# Mutating a nanobody against the B5 domain of phenylalanine–tRNA ligase

The starting design was a 121-residue nanobody modelled against the B5 domain of the phenylalanine–tRNA ligase beta subunit from *Nitrobacter winogradskyi*. Every structure and effect described here comes from a computer model's assessment of the interface, not from measurement.

Target sequence: PEDRVIDFPLSEIKRLAAIDVPLVEVRRILGHLGFMVAGSGPVVKVAIPTWRTDVQGKADLVEEIVRIVGVDKVPM

Starting nanobody: QVQLVESGGGLVQAGGSLRLSCAASGFTFDDIFLYWYRQAPGKEREWVAAIDTLLGVTRYADSVKGRFTISRDNAKNTVYLQMNSLKPEDTAVYYCNVYEFDDSGGYSEYWGQGTQVTVSA

Backbone model:
């Protein structure tokens, strides 16, 4: 496929960012950002769009998730 | 035995609409990635749209955004491509492409035979 598909262990979010994010929220966030996700276990497949050359691996995905979690906590 | 069958192609005037289907047998569309591609004669195959069937997250090539909509019906093991406001440059054979992932990090890739779409001026 033209997408880059990587394995994303959900534990990486806690390991790298010290926060807990439920799977349903991980899926919502990644989907909103244009990533496709398959799997419902501890490791999911993430398809990274070809135009996101700044996203190369697991740490970049964690960074994307953390950015959105921070924004969602900002009062409107 | 996995089979993917595209249908819904045909001849349509510019500005018209068609709905393509990609139906699977031999496995279920409950947690896969599905892509639509198209290929005009003498040109390279071009990505058009994508969907994950688990959550229904969709993506579109810039050339079709706002005109095409990909959707799923997991109960029928079918993904659809609704094509509106068709243009002659949309003329191509349209293929569906499915990735099915295993527990060990590998994948199986499947392609349909294609369905012809012809858009006349």
């Amino acid at each position: 496929p033209e997408d880059r598909v990587i394995d994303f262990p959900l534990s990486e979010i806690k390991r790298l960012a010290a926060i807990d994010v439920p799977l349903v929220e991980v899926r919502r966030i990644l989907g909103h950002l244009g990533f496709m996700v398959a799997g419902s276990g501890p490791v999911v497949k993430v398809a990274i769009p070809t135009w996101r050359t700044d996203v190369q691996g697991k740490a970049d995905l964690v960074e994307e998730i953390v950015r959105i979690v921070g924004v969602d906590k900002v009062p409107m | 035995q996995v089979q993917l069958v595209e249908s819904g192609g045909g001849l349509v005037q510019a500005g018209g609409s068609l709905r393509l289907s990609c139906a699977a047998s031999g496995f279920t569309f409950d947690d896969i990635f599905l892509y639509w591609y198209r290929q005009a004669p003498g040109k390279e195959r071009e990505w058009v749209a994508a969907i994950d069937t688990l959550l229904g997250v969709t993506r579109y090539a810039d050339s079709v955004k706002g005109r095409f909509t990909i959707s799923r019906d997991n109960a029928k093991n079918t993904v659809y491509l609704q094509m509106n406001s068709l243009k002659p440059e949309d003329t191509a054979v349209y293929y569906c492409n499915v990735y099915e992932f295993d527990d060990s990090g590998g994948y199986s890739e499947y392609w349909g035979q294609g369905t012809q779409v012809t858009v006349s001026a």

Residues are numbered sequentially along each chain, without an antibody numbering scheme. In the nanobody's CDR1, Phe33 lay across target Val5, Met36, Val37, Ala38, Lys45 and Ala47, while Tyr35 hydrogen-bonded to target Asp3. CDR2 gathered around target Met36 and Arg27, and its Arg59 formed a salt bridge with target Asp3. CDR3 reached target Lys45 through Phe101 and the backbone of Gly105.

Each step mutated the nanobody and compared the result with the reference, the best design up to that point.

## Step 1: Tyr107Glu

Tyr107, in CDR3, had no stable contact with the target. Replacing it with glutamate was predicted to be helpful, and the variant became the reference. Glu107 only grazed target Lys45, but a negative charge near that lysine probably offered an attraction that tyrosine could not.

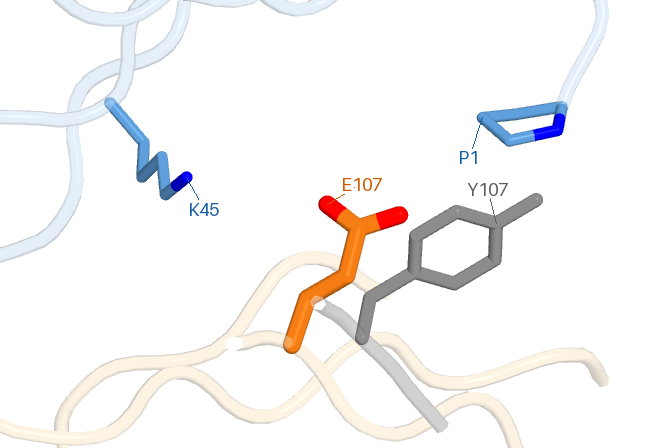
Tyr107Glu near target Pro1 and Lys45, with the old side chain in gray, the new one in orange and target residues in blue. Each close-up shows one of several predicted models, with close polar atoms joined by dashes; the text follows the consensus of the predictions, so the two can differ.

## Step 2: Tyr99Arg/Asp102Ser/Glu107Tyr

Within CDR3, Tyr99 rested against target Pro1, Asp102 had no regular partner, and Glu107 brushed target Lys45. Together the mutations were predicted to be very harmful. Arg99 gained a salt bridge with target Glu2, but neither Ser102 nor Tyr107 engaged the target, and nanobody Tyr35 lost target Asp3. Undoing step 1 probably accounted for part of the cost.

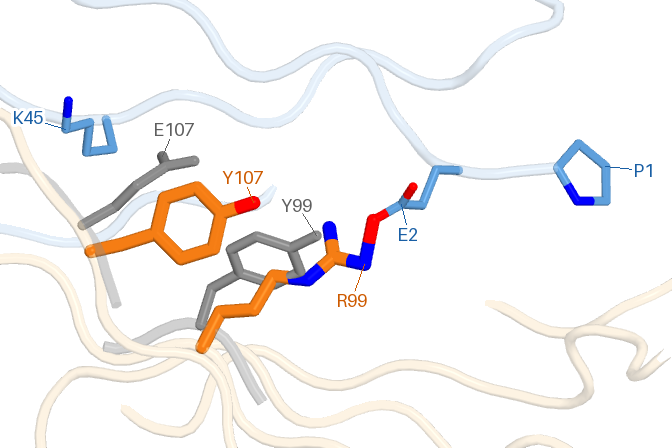
Tyr99Arg and Glu107Tyr with target Pro1, Glu2 and Lys45.

## Step 3: Tyr99Lys

Lysine replaced the CDR3 tyrosine that lay against target Pro1. The change was predicted to be harmless but no improvement, so the reference stayed. Lys99 found no lasting partner. Nanobody Asp31 gained a salt bridge with target Arg27 while nanobody Tyr35 lost target Asp3, changes that may have offset each other.

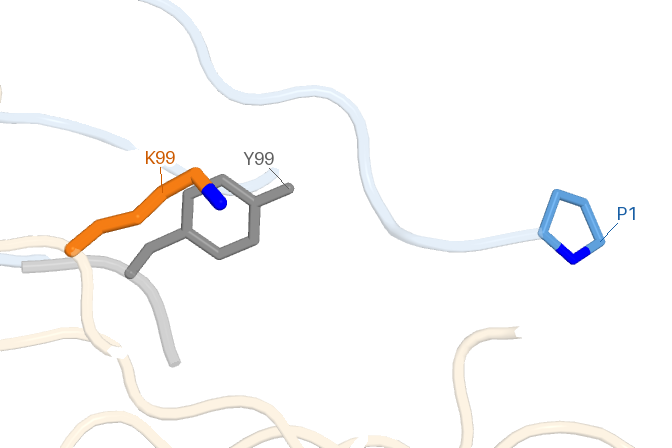
Tyr99Lys beside target Pro1.

## Step 4: Arg59Asn/Tyr99Asp/Phe101His

Besides pairing with target Asp3, Arg59 hydrogen-bonded to the backbone of target Gly34 and Ala47 and lay against Met36, Pro49 and Trp51. Tyr99 touched target Pro1, and Phe101 met target Ala38 and Lys45. This combination was predicted to be severely harmful, and the model could not place the nanobody reliably. Asparagine lacks arginine's reach and charge, a plausible cause, though the other mutations may have contributed.

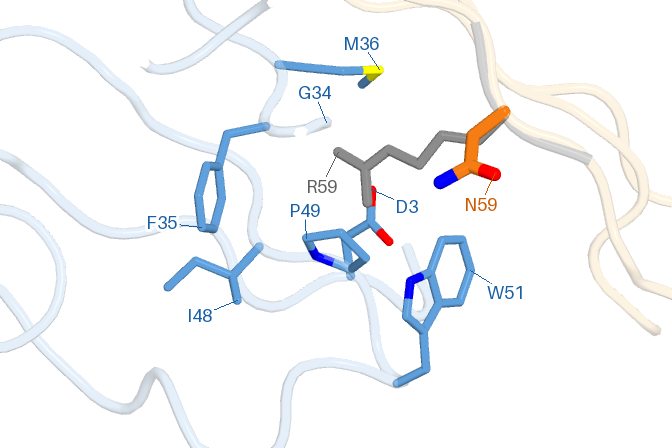
Arg59Asn laid onto the reference pose, with target Asp3, Gly34, Met36, Pro49 and Trp51.

## Step 5: Leu55Gly

Leu55, in CDR2, leaned on target Arg27 and Val37. Removing its side chain was predicted to be harmless, with no clear gain, and the reference was unchanged. Gly55 skimmed target Arg27, and nanobody Phe101 picked up target Val5. The leucine's contacts appeared dispensable.

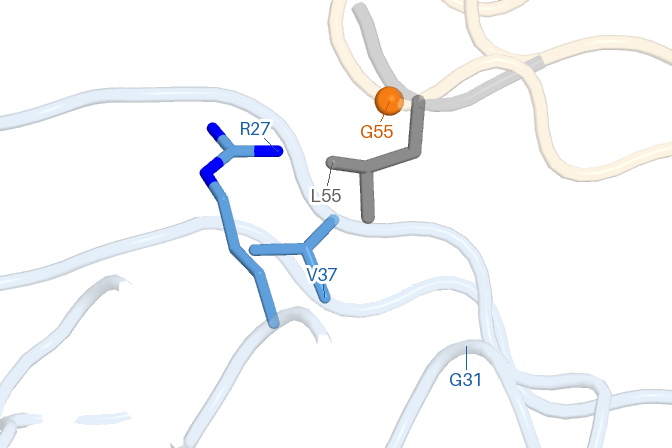
Leu55Gly with target Arg27, Gly31 and Val37.

## Step 6: Ala50Ile/Leu54Ile/Tyr99His

In CDR2, Ala50 touched target Met36 and Leu54 touched target Arg27, while Tyr99 in CDR3 met target Pro1. The three mutations were predicted to be strongly harmful. Both isoleucines kept their partners, but His99 had none. Nanobody Asp31 gained contacts, whereas Tyr35 and Asp52 lost their hydrogen bonds to target Asp3 and the Val37 backbone. Extra bulk at position 50 may have disturbed these neighbours.

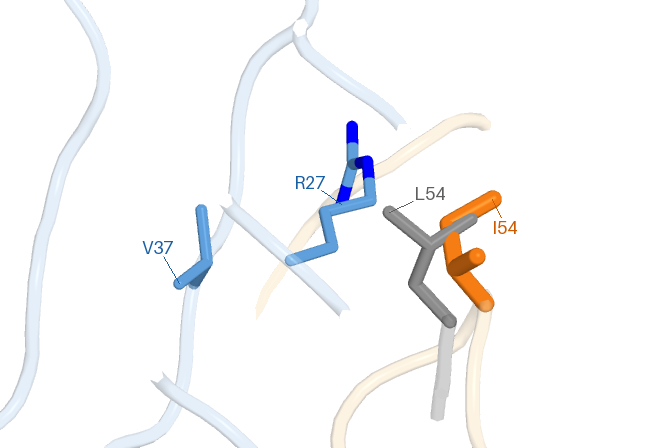
Leu54Ile with target Arg27 and Val37.

## Step 7: Ala50Leu

Here only Ala50, whose methyl group sat against target Met36, was enlarged. Leucine was predicted to be very harmful, leaving no dependable model of the complex. Like step 6, this suggested that there was little spare room beside the methionine, even for a hydrophobic side chain.

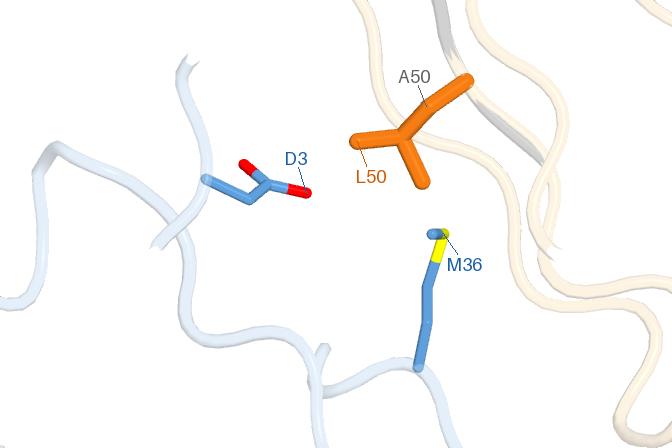
Ala50Leu laid onto the reference pose, with target Asp3 and Met36.

## Step 8: Asp31Thr

Asp31, in CDR1, contacted target Ala38 and hydrogen-bonded to the backbone of target Gly39. Threonine was predicted to be harmful. It made only glancing contact with both residues, and although nanobody Asp30 took up a backbone bond to Gly39, nanobody Tyr35 lost target Asp3. The aspartate's carboxylate probably suited this stretch of backbone better than a branched, neutral side chain.

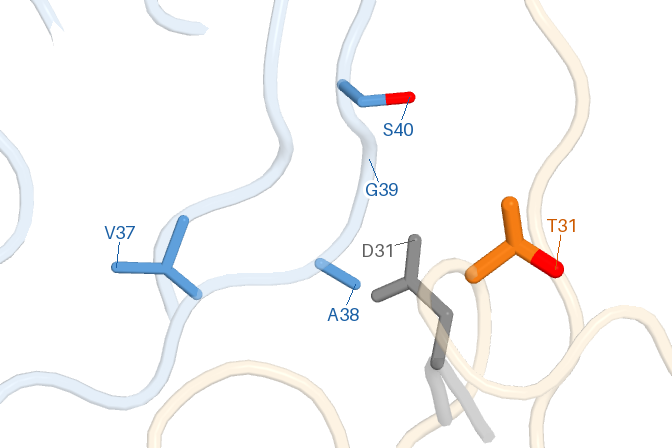
Asp31Thr with target Val37, Ala38, Gly39 and Ser40.

## Step 9: Tyr35Phe/Ile51Gly/Gly105Pro

Tyr35 hydrogen-bonded to target Asp3 and touched Pro1 and Met36. Ile51 scarcely reached target Met36, and the backbone of Gly105 bonded to target Lys45. The set was predicted to be severely harmful, and no convincing arrangement emerged. Removing a hydroxyl, stripping away a side chain that may support CDR2, and stiffening CDR3 could each have been responsible.

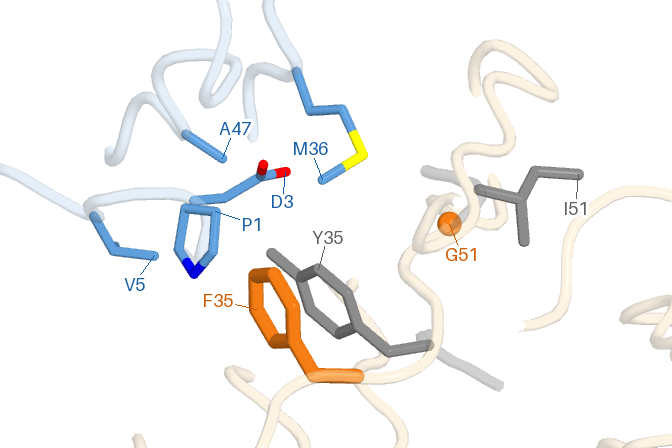
Tyr35Phe and Ile51Gly with target Pro1, Asp3 and Met36.

## Step 10: Leu55Gly/Tyr99Lys

The mutations of steps 3 and 5 were combined, replacing the leucine against target Arg27 and Val37 and the tyrosine against target Pro1. The pair was predicted to be helpful and became the reference. Gly55 again skimmed target Arg27, but Lys99 now formed a salt bridge with target Glu2, as did nanobody Asp31 with Arg27. Nanobody Glu109 came close to the like-charged Glu2. Since neither mutation had helped alone, the pair may have allowed a small adjustment that brought the lysine into reach.

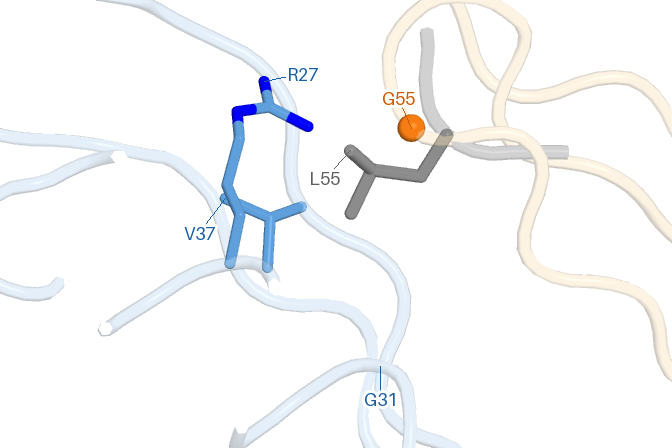
Leu55Gly with target Arg27, Gly31 and Val37.

## Step 11: Phe29Ile/Ile51Leu/Ser108Tyr

Neither Phe29 in CDR1 nor Ser108 in CDR3 consistently touched the target, and Ile51 in CDR2 only brushed target Met36. These mutations were predicted to be helpful and were carried into the reference. The new residues made no additional contacts, and the salt bridge from nanobody Asp31 to target Arg27 disappeared. The contacts did not explain the gain; an effect on loop shape was one possibility.

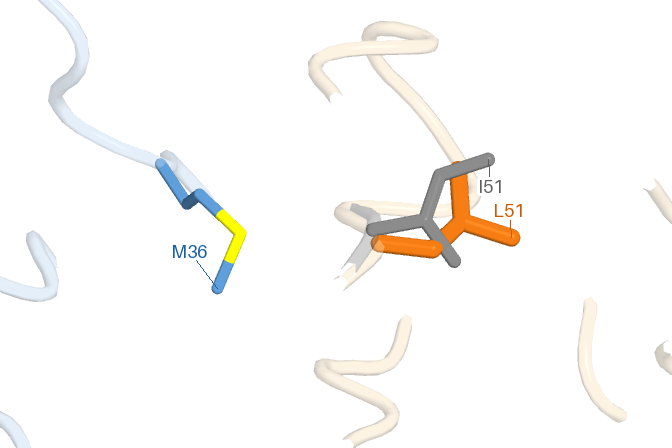
Ile51Leu beside target Met36.

## Step 12: Leu51Ile/Gly55Gln/Glu107Tyr

Leu51 and Gly55 lightly touched target Met36 and Arg27, respectively, and Glu107 by now formed a salt bridge with target Lys45. Changing all three was predicted to be very harmful. Ile51 still grazed Met36, and Gln55 gained a hydrogen bond to the Arg27 backbone. Tyr107 lay against Lys45 without pairing with its charge, while nanobody Tyr35 and Trp47 lost target Asp3 and Trp51. The missing salt bridge was a likely contributor, consistent with steps 1 and 2.

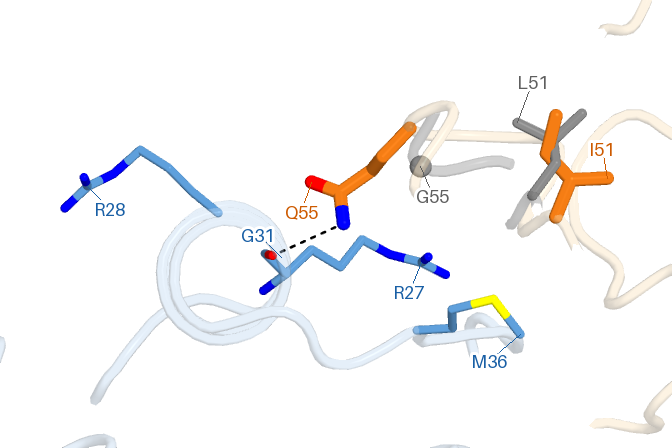
Gly55Gln and Leu51Ile with target Arg27, Arg28, Gly31 and Met36.

## Step 13: Ile29Leu/Leu51Ile

Ile29 had no persistent target contact, and Leu51 just reached target Met36. Swapping each for its isomer was predicted to be harmful. Their contacts were unchanged, and nanobody Phe33 even gained target Val46, so the interface offered no explanation. Side-chain branching may have mattered for packing within the nanobody.

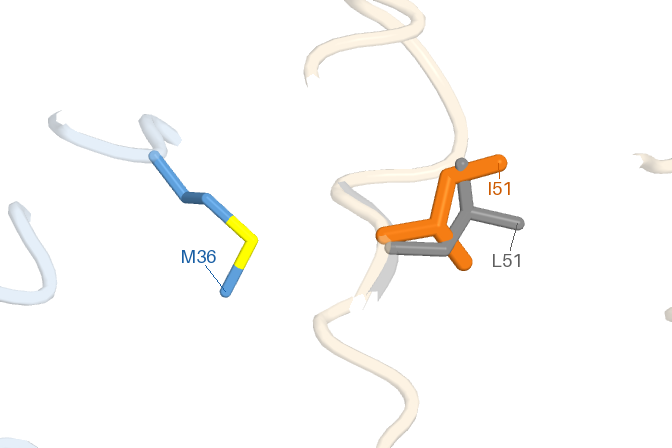
Leu51Ile beside target Met36.

## Step 14: Asp31Ser/Asp52Trp/Leu54Asp

Asp31 and Asp52 hydrogen-bonded to the backbone of target Gly39 and Val37, respectively. Asp52 also touched target Met36, and Leu54 rested on target Arg27. The variant was predicted to be strongly harmful, with its position on the target left uncertain. Tryptophan may have been too large to sit so close to the backbone, but its effect was not isolated.

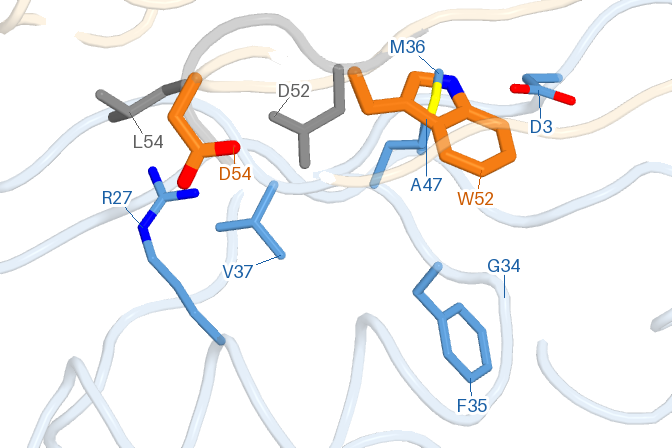
Asp52Trp and Leu54Asp laid onto the reference pose, with target Arg27, Met36 and Val37.

## Step 15: Tyr35Lys/Leu54Tyr/Arg59Glu

Tyr35 and Arg59 both engaged target Asp3 and Met36, while Leu54 met target Arg27. These substitutions were predicted to be severely harmful, and the model settled on no reliable complex. Glutamate at position 59 would have faced the negative charge of Asp3 and could not donate arginine's hydrogen bonds, making it one likely cause.

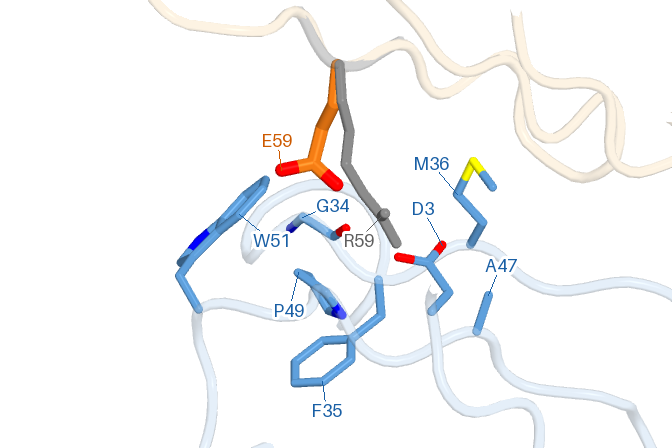
Arg59Glu laid onto the reference pose, with target Asp3, Gly34, Met36, Ala47 and Trp51.

## Step 16: Tyr35Arg

Arginine replaced the CDR1 tyrosine that bonded to target Asp3 and lay against Met36. This single mutation was predicted to be very harmful. Arg35 hardly reached Asp3, and the nanobody shifted, separating its Arg59 from the backbone of target Ala47 and its Lys99 from target Val5. A complementary charge apparently could not replace the fit of the aromatic ring.

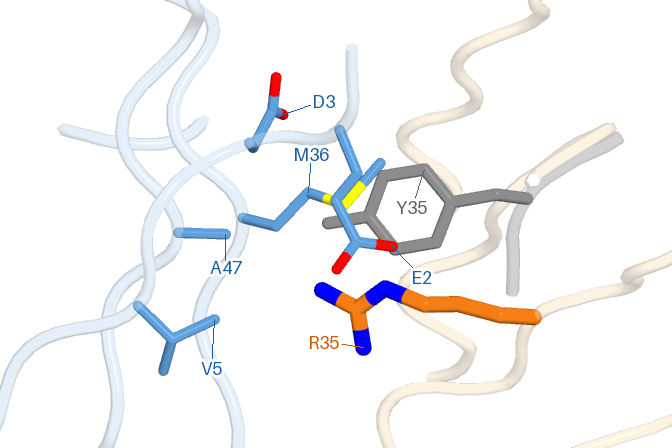
Tyr35Arg with target Glu2, Asp3, Val5, Met36 and Ala47.

## Step 17: Phe33Leu/Leu54Tyr/Phe101Val

Phe33 and Phe101 shared the patch around target Val5, Ala38 and Lys45, and Leu54 touched target Arg27. The combination was predicted to be highly harmful, yielding no trustworthy binding arrangement. Smaller side chains probably covered the patch less well than the two rings, although Tyr54 could also have interfered.

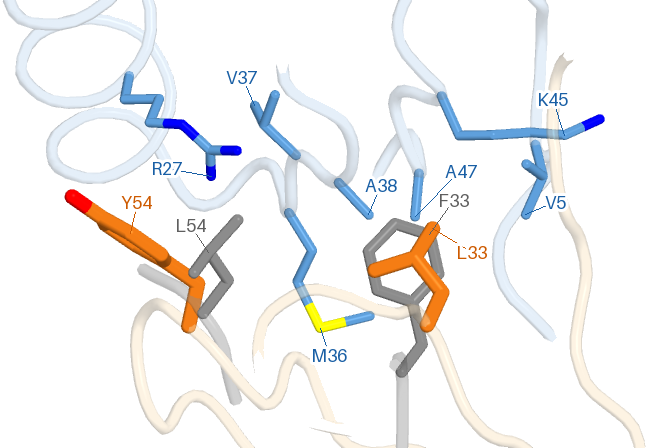
Phe33Leu and Leu54Tyr with target Val5, Arg27, Met36, Ala38 and Lys45.

## Step 18: Val57Ser/Arg59Ser/Glu109Tyr

Val57 sat against target Gly31 and Met36, Arg59 held its network around target Asp3, and Glu109 lay near target Glu2. Mutating them together was predicted to be very harmful, and the nanobody could not be placed with confidence. Any relief of repulsion at position 109 was probably outweighed by the packing and bonds that two small serines could not supply.

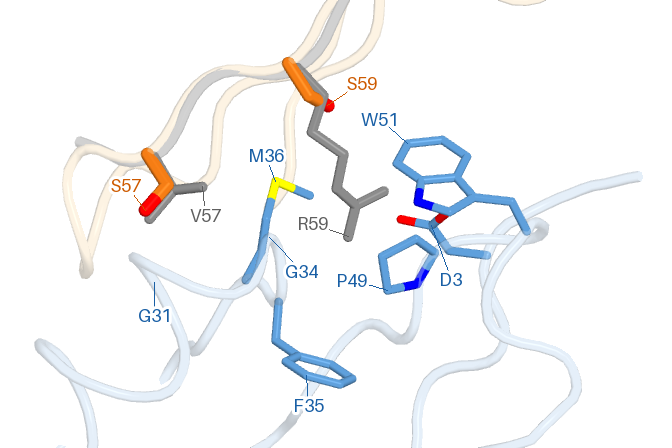
Arg59Ser and Val57Ser laid onto the reference pose, with target Asp3, Gly31, Gly34, Met36 and Trp51.

## Step 19: Asp52Tyr/Phe101Trp/Glu107Met

Asp52 bonded to the backbone of target Val37, Phe101 covered target Val5, Ala38 and Lys45, and Glu107 paired with that lysine. The trio was predicted to be severely harmful, and the modelled complex was unreliable. Crowding by larger rings and loss of the salt bridge were plausible causes that this step could not separate.

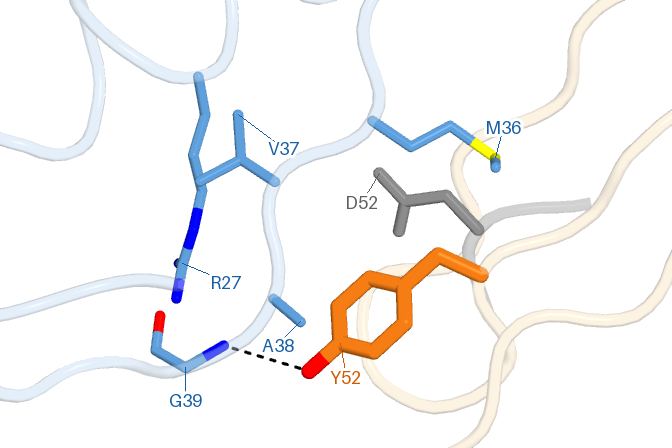
Asp52Tyr with target Arg27, Met36, Val37, Ala38 and Gly39.

## The resulting design

The best design was the reference from step 11, carrying Phe29Ile/Ile51Leu/Leu55Gly/Tyr99Lys/Tyr107Glu/Ser108Tyr. It was predicted to be far better than the start, and its interface was modelled with confidence.

Final nanobody: QVQLVESGGGLVQAGGSLRLSCAASGFTIDDIFLYWYRQAPGKEREWVAALDTLGGVTRYADSVKGRFTISRDNAKNTVYLQMNSLKPEDTAVYYCNVKEFDDSGGEYEYWGQGTQVTVSA

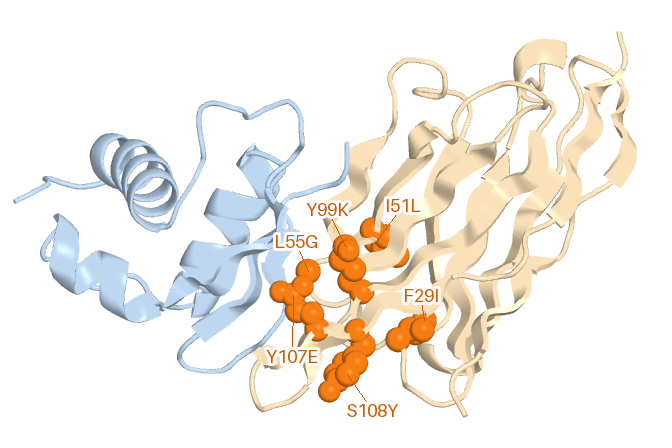
The whole final complex, with the target in pale blue, the nanobody in pale orange and side chains that differ from the start as orange spheres.

## What the target wants from a binder

The predictions favored preserving a close fit around target Met36 and its strand. On the nanobody, that meant a small alanine at position 50, tyrosine at 35, and aspartates at 31 and 52 to bond with the target backbone. Phe33 and Phe101 covered the patch around target Val5, Ala38 and Lys45, Val57 met target Gly31 and Met36, and Arg59 linked target Asp3 to nearby backbone. Single mutations supported the choices at 31, 35 and 50; the others rested on contacts and combined changes.

Around this core, the predictions favored complementary charges: Glu107 facing target Lys45 and, together with Gly55, Lys99 facing target Glu2. The nanobody's Ile29, Leu51 and Tyr108 helped as a group despite making almost no contact.

The changes to avoid, according to the models, were bulk at position 50, arginine at 35, threonine at 31 and tyrosine at 107. Combinations that replaced Arg59, put a large ring at 52 or altered the two phenylalanines also fared badly, and a new salt bridge or hydrogen bond did not by itself ensure a predicted gain.